# Fitting a nanobody to a bacterial CARDB domain-containing protein

This site on a bacterial CARDB domain-containing protein poses a problem of mixed chemistry. Its strands display hydrophobic side chains among polar and charged ones, so a binder must cover the oily patches without leaving their neighbours short of water or bonding partners.

Target sequence: MASGILGQSAPSASSNTTVYTVPSSILAVVNVMVINRSGSNPVNVRIALSGSSSPSTTEWIEYDVTVPPKGVVERTGMALQAGKRVVVYMSTGDTSVTVTGLEQSA

Starting nanobody: QVQLQESGGGLVQAGGSLRLSCAASGTIDKILMSGWYRQAPGKEREFVATILLSGRTYYADSVKGRFTISRDNAKNTVYLQMNSLKPEDTAVYYCAVLVLNDEVETYWGQGTQVTVSS

Co-folded model of the target and the binder:
């Protein structure tokens, strides 16, 4: 059972990336931080909470939100049951994603 | 290049208090989050507390209500106020800081010993 940093990725552009999957028998409270490392280029960001690496339309909680150069988008305090994933999509390759949180037995 | 300097550890009786500090220096564009971890002898390093960019805080169940994380953004310093200390809190405490420069990278302090006697 882990808490703190639960997953990190520097996703490839224009594809879905799973950053964290809640382990079996765990309820997780997660925070998702997306950081645009570019000093000059904005990025469009999608965030989904999904049971699949290919989220359905209803599962996106951020969809093409523009993150300015060196900007951060943060979504916090989201409860996820076992098997749910944090899935992201970025328009460019200059982003980092960190998922933090608390895991507890469920 | 980021350096973390921890201070405030020591020996304290059960029921007592300590305040840990972790000052970050060097080339820092933005601190994305800060946290405290601890490692007791023979155990894995475990999460204690974190403070996010937004200021939201999260604590391990074992320390909730007793420990408080805070920060001073002007000094790039994160604090851990530890109250109602117990012998099981005995560990080396490490600060960890997630920093955005050209890259995103986690930096770790050298650790400070906290010893709680019964």
């Amino acid at each position: 059972m882990a808490s703190g940093i639960l997953g990190q990725s520097a996703p490839s552009a224009s594809s879905n990336t799973t950053v964290y999957t809640v382990p079996s028998s765990i309820l997780a409270v997660v925070n998702v931080m997306v950081i645009n490392r570019s000093g000059s280029n904005p990025v469009n960001v999608r965030i989904a909470l999904s049971g699949s690496s290919s989220p359905s339309t209803t599962e996106w909680i951020e969809y093409d939100v523009t993150v300015p150069p060196k900007g951060v988008v943060e979504r916090t305090g989201m409860a996820l049951q076992a098997g749910k994933r944090v899935v992201v999509y970025m328009s460019t390759g200059d982003t980092s994603v960190t998922v933090t949180g608390l895991e507890q037995s469920a | 290049q980021v350096q973390l300097q921890e201070s405030g550890g020591g020996l304290v009786q059960a029921g007592g208090s300590l305040r840990l500090s972790c000052a970050a220096s060097g080339t820092i564009d933005k601190i994305l989050m800060s946290g405290w971890y601890r490692q007791a002898p023979g155990k894995e390093r475990e999460f204690v507390a974190t403070i996010l960019l937004s200021g939201r805080t999260y604590y391990a169940d074992s320390v909730k209500g007793r420990f408080t994380i805070s920060r001073d953004n002007a000094k790039n310093t994160v604090y851990l106020q530890m109250n109602s200390l117990k012998p099981e809190d005995t560990a080396v405490y490490y600060c960890a800081v997630l920093v955005l420069n050209d890259e995103v990278e986690t930096y770790w302090g050298q650790g400070t010993q906290v010893t709680v006697s019964s």

Every structure and binding change here is a model's prediction, not a measurement. Each mutant is built on the best design so far, called the reference, and compared with it. Numbering runs sequentially along each chain, without an antibody scheme.

## CDR1 and CDR2 against the strands

Changing binder Leu52 to Tyr is predicted to make a far poorer binder than the reference. The leucine rests against target Asn31, whereas the mutant cannot be placed reliably. The larger ring may not fit.

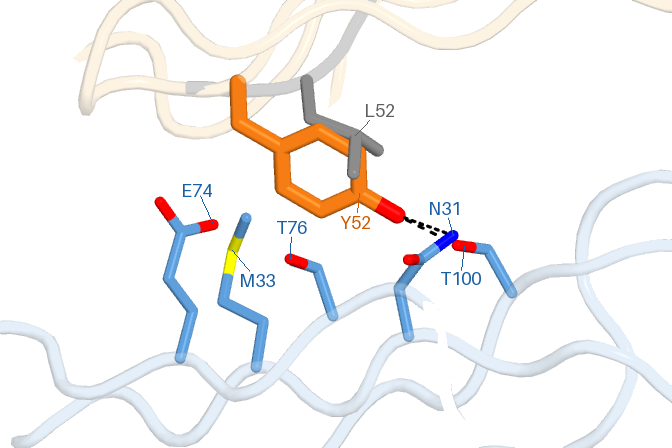
Leu52 to Tyr, with the old side chain gray, the new one orange, and target residues including Asn31 and Thr76 blue. In every panel, a dashed line is a polar contact in that particular model; the text counts only contacts that most of the models share.

For Leu32 to Met, computed affinity is much lower. Binder Leu32 covers target Met33 and Ile35, and no dependable pose emerges with methionine. Hydrophobic character alone seems insufficient here.

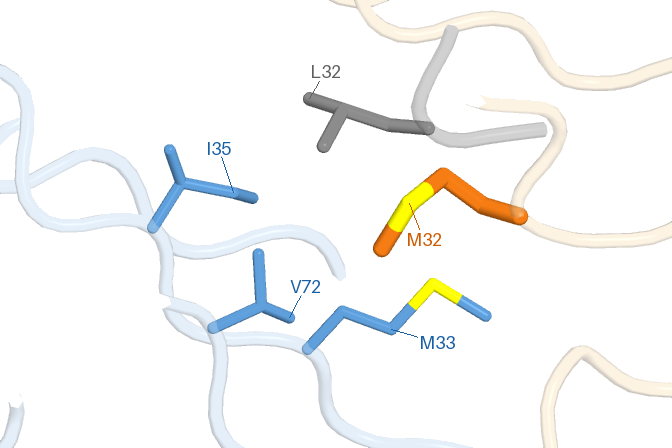
Leu32 to Met, with target Met33, Ile35 and Val72.

In this model, Ser54 to Asn leaves the nanobody much worse at binding. The serine hydrogen-bonds to target Glu74 through both backbone and side chain, while the mutant's placement is uncertain. A longer amide probably cannot reproduce that geometry.

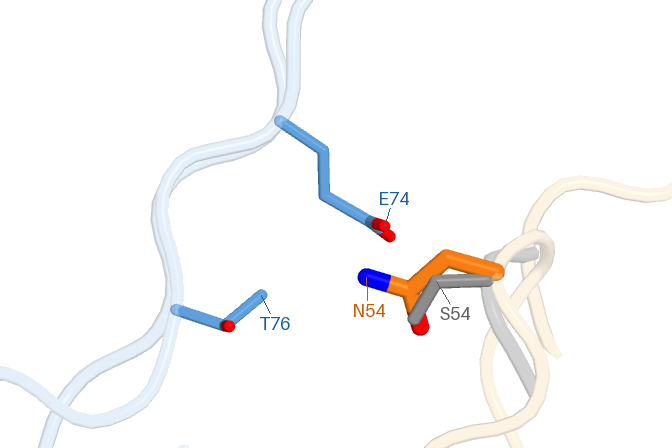
Ser54 to Asn, laid onto the reference pose, with target Glu74 and Thr76.

With Leu32 to Tyr in place, predicted binding is far weaker. No convincing arrangement replaces leucine's contact with target Met33 and Ile35. Since both a flexible chain and a ring fare badly, leucine's compact, branched shape seems to matter.

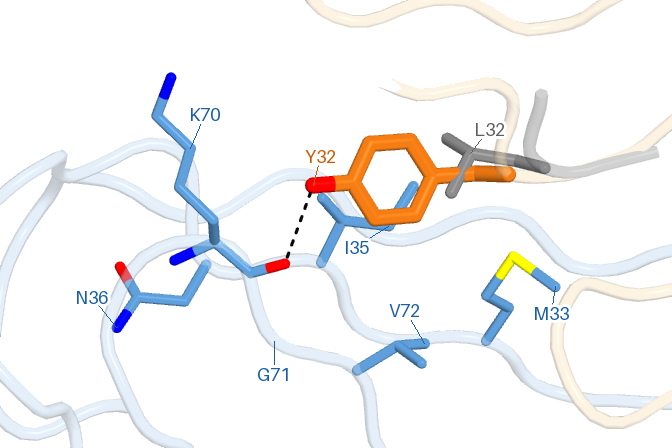
Leu32 to Tyr, with target residues including Met33, Ile35 and Val72.

Think of Leu53 to Phe as a predicted upgrade to binding. Phenylalanine keeps the contact with target Val72 and adds a backbone hydrogen bond to target Glu74, although binder Glu103 loses its salt bridge to target Arg37. The ring may seat CDR2 better against the strand. This mutant becomes the reference.

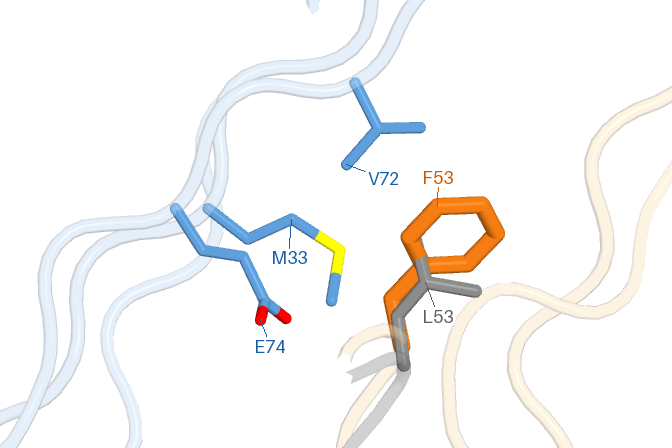
Leu53 to Phe, with target Met33, Val72 and Glu74.

## The CDR3 edge and the hydrophobic contacts

Against the new reference, Asp102 to Leu is predicted to give a poorer binder. Either residue only grazes target Arg37, so the contacts do not explain the loss.

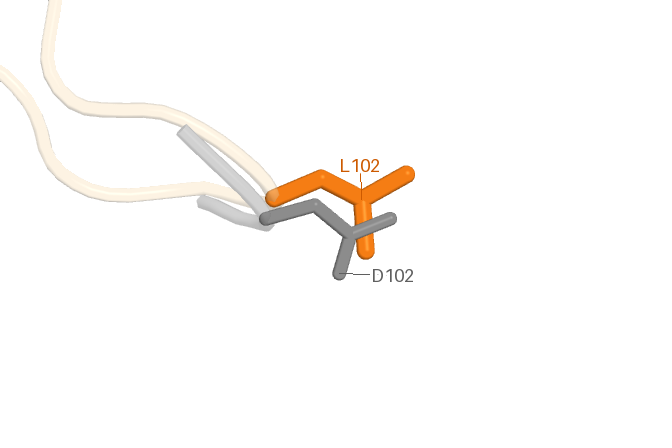
Asp102 to Leu, with no target residue near enough to draw.

Modelled affinity rises on changing binder Met33 to Leu. Both side chains lie against target Thr100, so the gain has no obvious new contact behind it, though leucine may fill the space with less flexibility. The reference now carries Leu33 and Phe53.

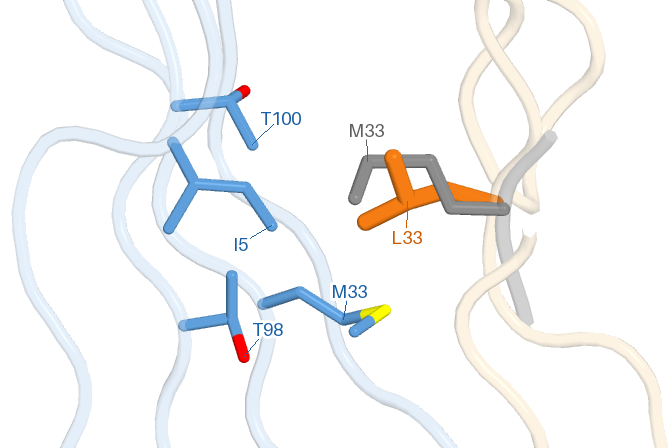
Binder Met33 to Leu, with target Ile5, Met33, Thr98 and Thr100.

Val104 to Asp appears in the model to make binding much worse. Valine sits against target Arg37 and Ser96, and the mutant has no trustworthy pose. A nearby arginine does not guarantee a useful salt bridge, perhaps because stripping water from aspartate costs too much.

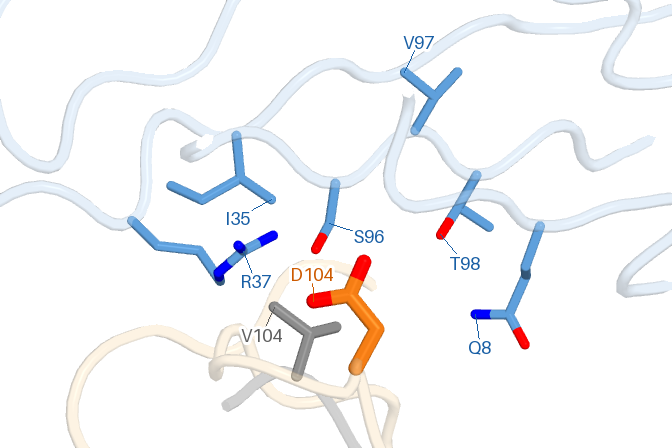
Val104 to Asp, laid onto the reference pose, with target residues including Ile35, Arg37 and Ser96.

With the reversion Phe53 to Leu, binding is expected to be weaker. Contact with target Val72 survives and binder Val104 gains one with target Ile35, but position 53 loses its backbone hydrogen bond to target Glu74. This supports the idea that the ring helps position the backbone, and Phe53 stays.

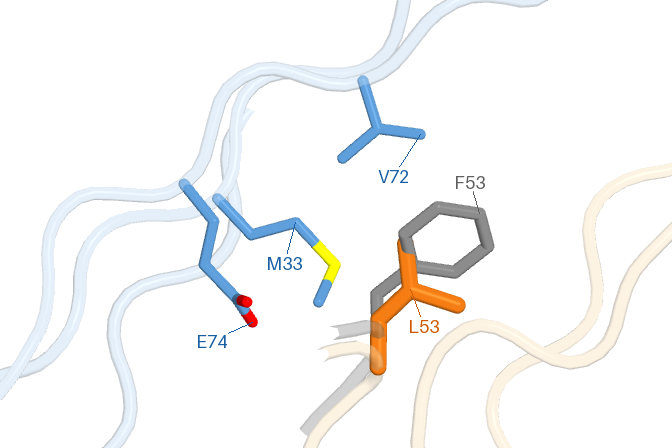
Phe53 to Leu, with target Met33, Val72 and Glu74.

Leu33 to Asn amounts to a large downgrade in predicted binding. Leucine leans on target Thr100, while the mutant cannot be positioned with confidence. Asparagine is similar in size, so its polarity is the likely problem at a spot that accepts methionine and leucine.

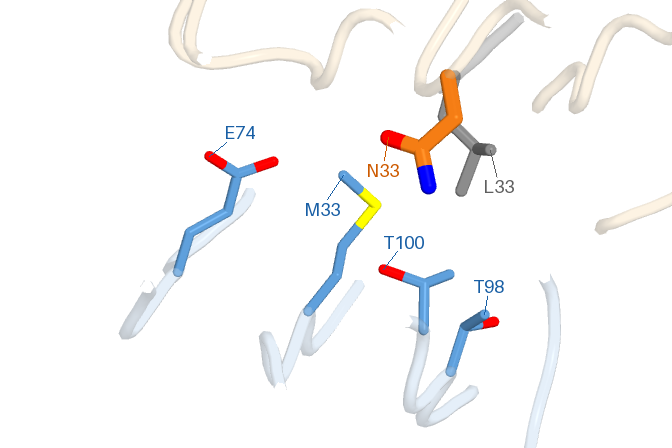
Leu33 to Asn, with target Met33, Glu74, Thr98 and Thr100.

## CDR1 beside target Lys70

Asp29 to Asn is predicted to yield a far poorer binder. The aspartate forms a salt bridge with target Lys70, and the neutral amide leaves the complex ill defined. Because shape hardly changes, the charge is probably what counts.

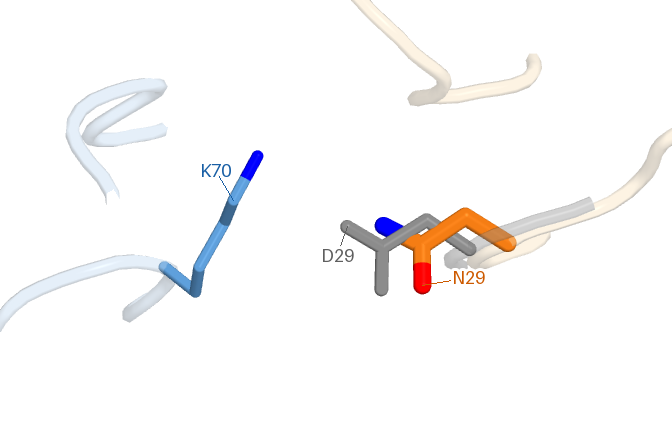
Asp29 to Asn, with target Lys70.

For Lys30 to Trp, computed affinity falls steeply. Binder Lys30 hydrogen-bonds to the backbone of target Lys70, and no reliable pose is found with tryptophan. A bulky, rigid indole may be unable to follow lysine's slender path.

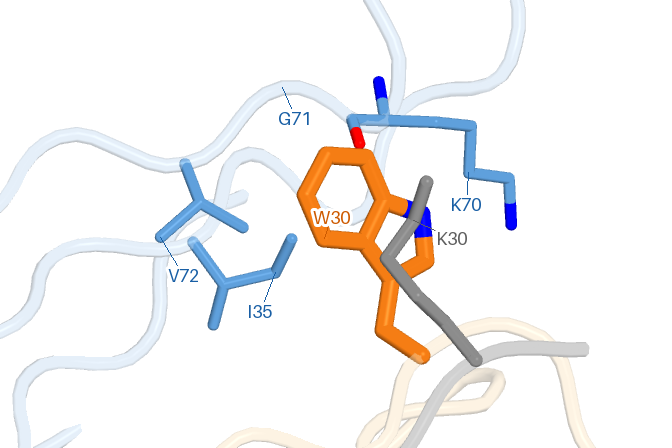
Lys30 to Trp, laid onto the reference pose, with target Ile35, Lys70, Gly71 and Val72.

## CDR3 near target Ile5 and Ile35

In this model, Thr106 to Leu makes the nanobody much worse at binding. Threonine only brushes target Ile5 and Gln8, whereas leucine settles against Ile5. Binder Leu33 also gains contact with target Met33, and binder Leu52 with target Glu74, but binder Tyr58 loses its hydrogen bond to the backbone of target Gly77. The interface may have shifted unfavorably, a reminder that extra contacts need not mean a better fit.

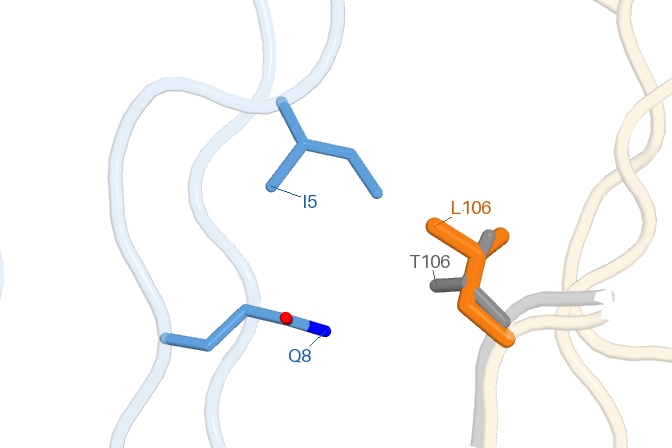
Thr106 to Leu, with target Ile5 and Gln8.

With Leu100 to Asn in place, predicted binding is much weaker. Leucine covers target Ile35, while the mutant's position is unresolved. A polar amide is probably a poor partner for that hydrocarbon surface.

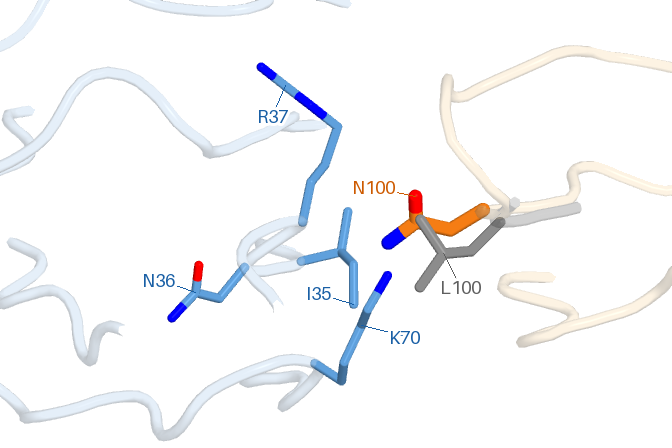
Leu100 to Asn, laid onto the reference pose, with target Ile35, Asn36, Arg37 and Lys70.

Leu100 to Phe counts as an upgrade in modelled binding. Where the reference leucine rests on target Ile35, the ring also reaches target Arg37 and Lys70. Their side chains have long hydrocarbon stems, which plausibly suit a broad nonpolar partner. Phe100 joins the reference.

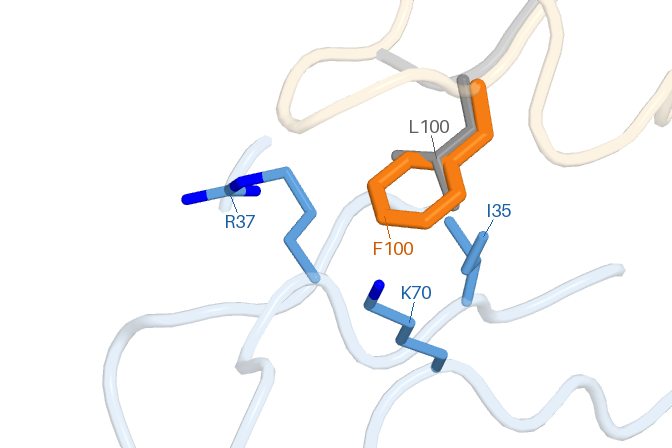
Leu100 to Phe, with target Ile35, Arg37 and Lys70.

## CDR2 beside target Glu74 and Thr76

Against this reference, Leu52 to Val is predicted to give a poorer binder. Valine keeps the contact with target Asn31 but trades target Thr76 for Glu74, and binder Tyr37 picks up target Met1. Taken with the tyrosine mutant, this suggests a space sized for leucine.

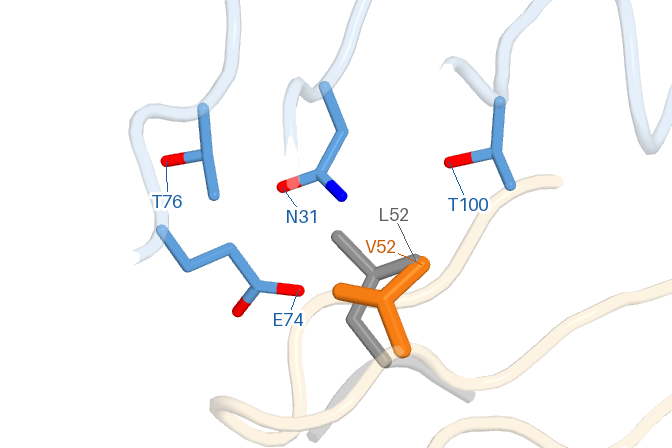
Leu52 to Val, with target Asn31, Glu74, Thr76 and Thr100.

For Ser54 to Asp, expected affinity is far lower. Serine's hydrogen bonds to target Glu74 give way to an uncertain pose. Charge repulsion may contribute, but neutral asparagine also fares badly, so losing the small hydroxyl side chain is the simpler explanation.

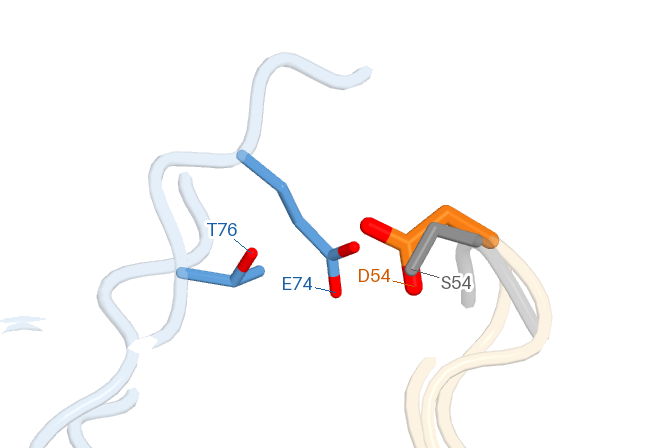
Ser54 to Asp, laid onto the reference pose, with target Glu74 and Thr76.

## The whole interface

The best design combines Met33 to Leu, Leu53 to Phe and Leu100 to Phe. It has a confidently modelled interface and is predicted to bind far better than the starting nanobody.

Final sequence: QVQLQESGGGLVQAGGSLRLSCAASGTIDKILLSGWYRQAPGKEREFVATILFSGRTYYADSVKGRFTISRDNAKNTVYLQMNSLKPEDTAVYYCAVLVFNDEVETYWGQGTQVTVSS

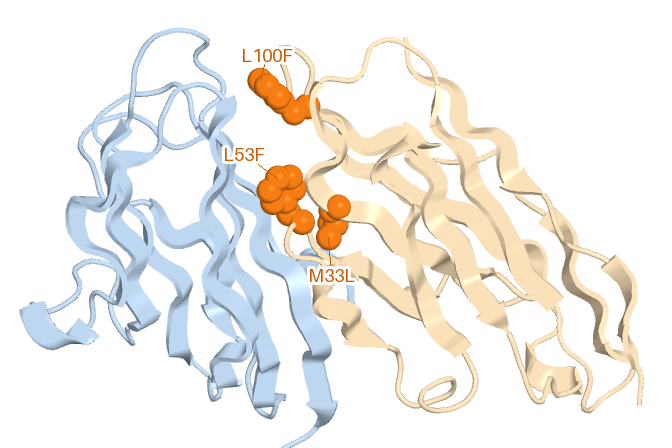
The final complex, with the target pale blue, the binder pale orange and the side chains that differ from the start as orange spheres.

The predictions favor hydrophobic side chains matched in shape to each patch. Binder positions 32, 33 and 52 do best with leucine among the residues tried, facing target Met33 and Ile35, Ile5 and Thr100, and Asn31 and Thr76, respectively. Phenylalanine is preferred at binder position 53, over target Val72, and at 100, across target Ile35, Arg37 and Lys70.

They also favor keeping the binder's polar anchors: a negative charge at 29 and lysine at 30 for target Lys70, and serine at 54 for target Glu74. Binder Phe47, Arg56, Tyr58 and Leu98 make further contacts, but their preferences are untested.

On the binder, the predictions argue against asparagine at 33 or 100, aspartate in place of Val104, large rings at 30, 32 or 52, and longer side chains at 54. They also discourage leucine at 102 and 106, even though the original residues there scarcely meet the target.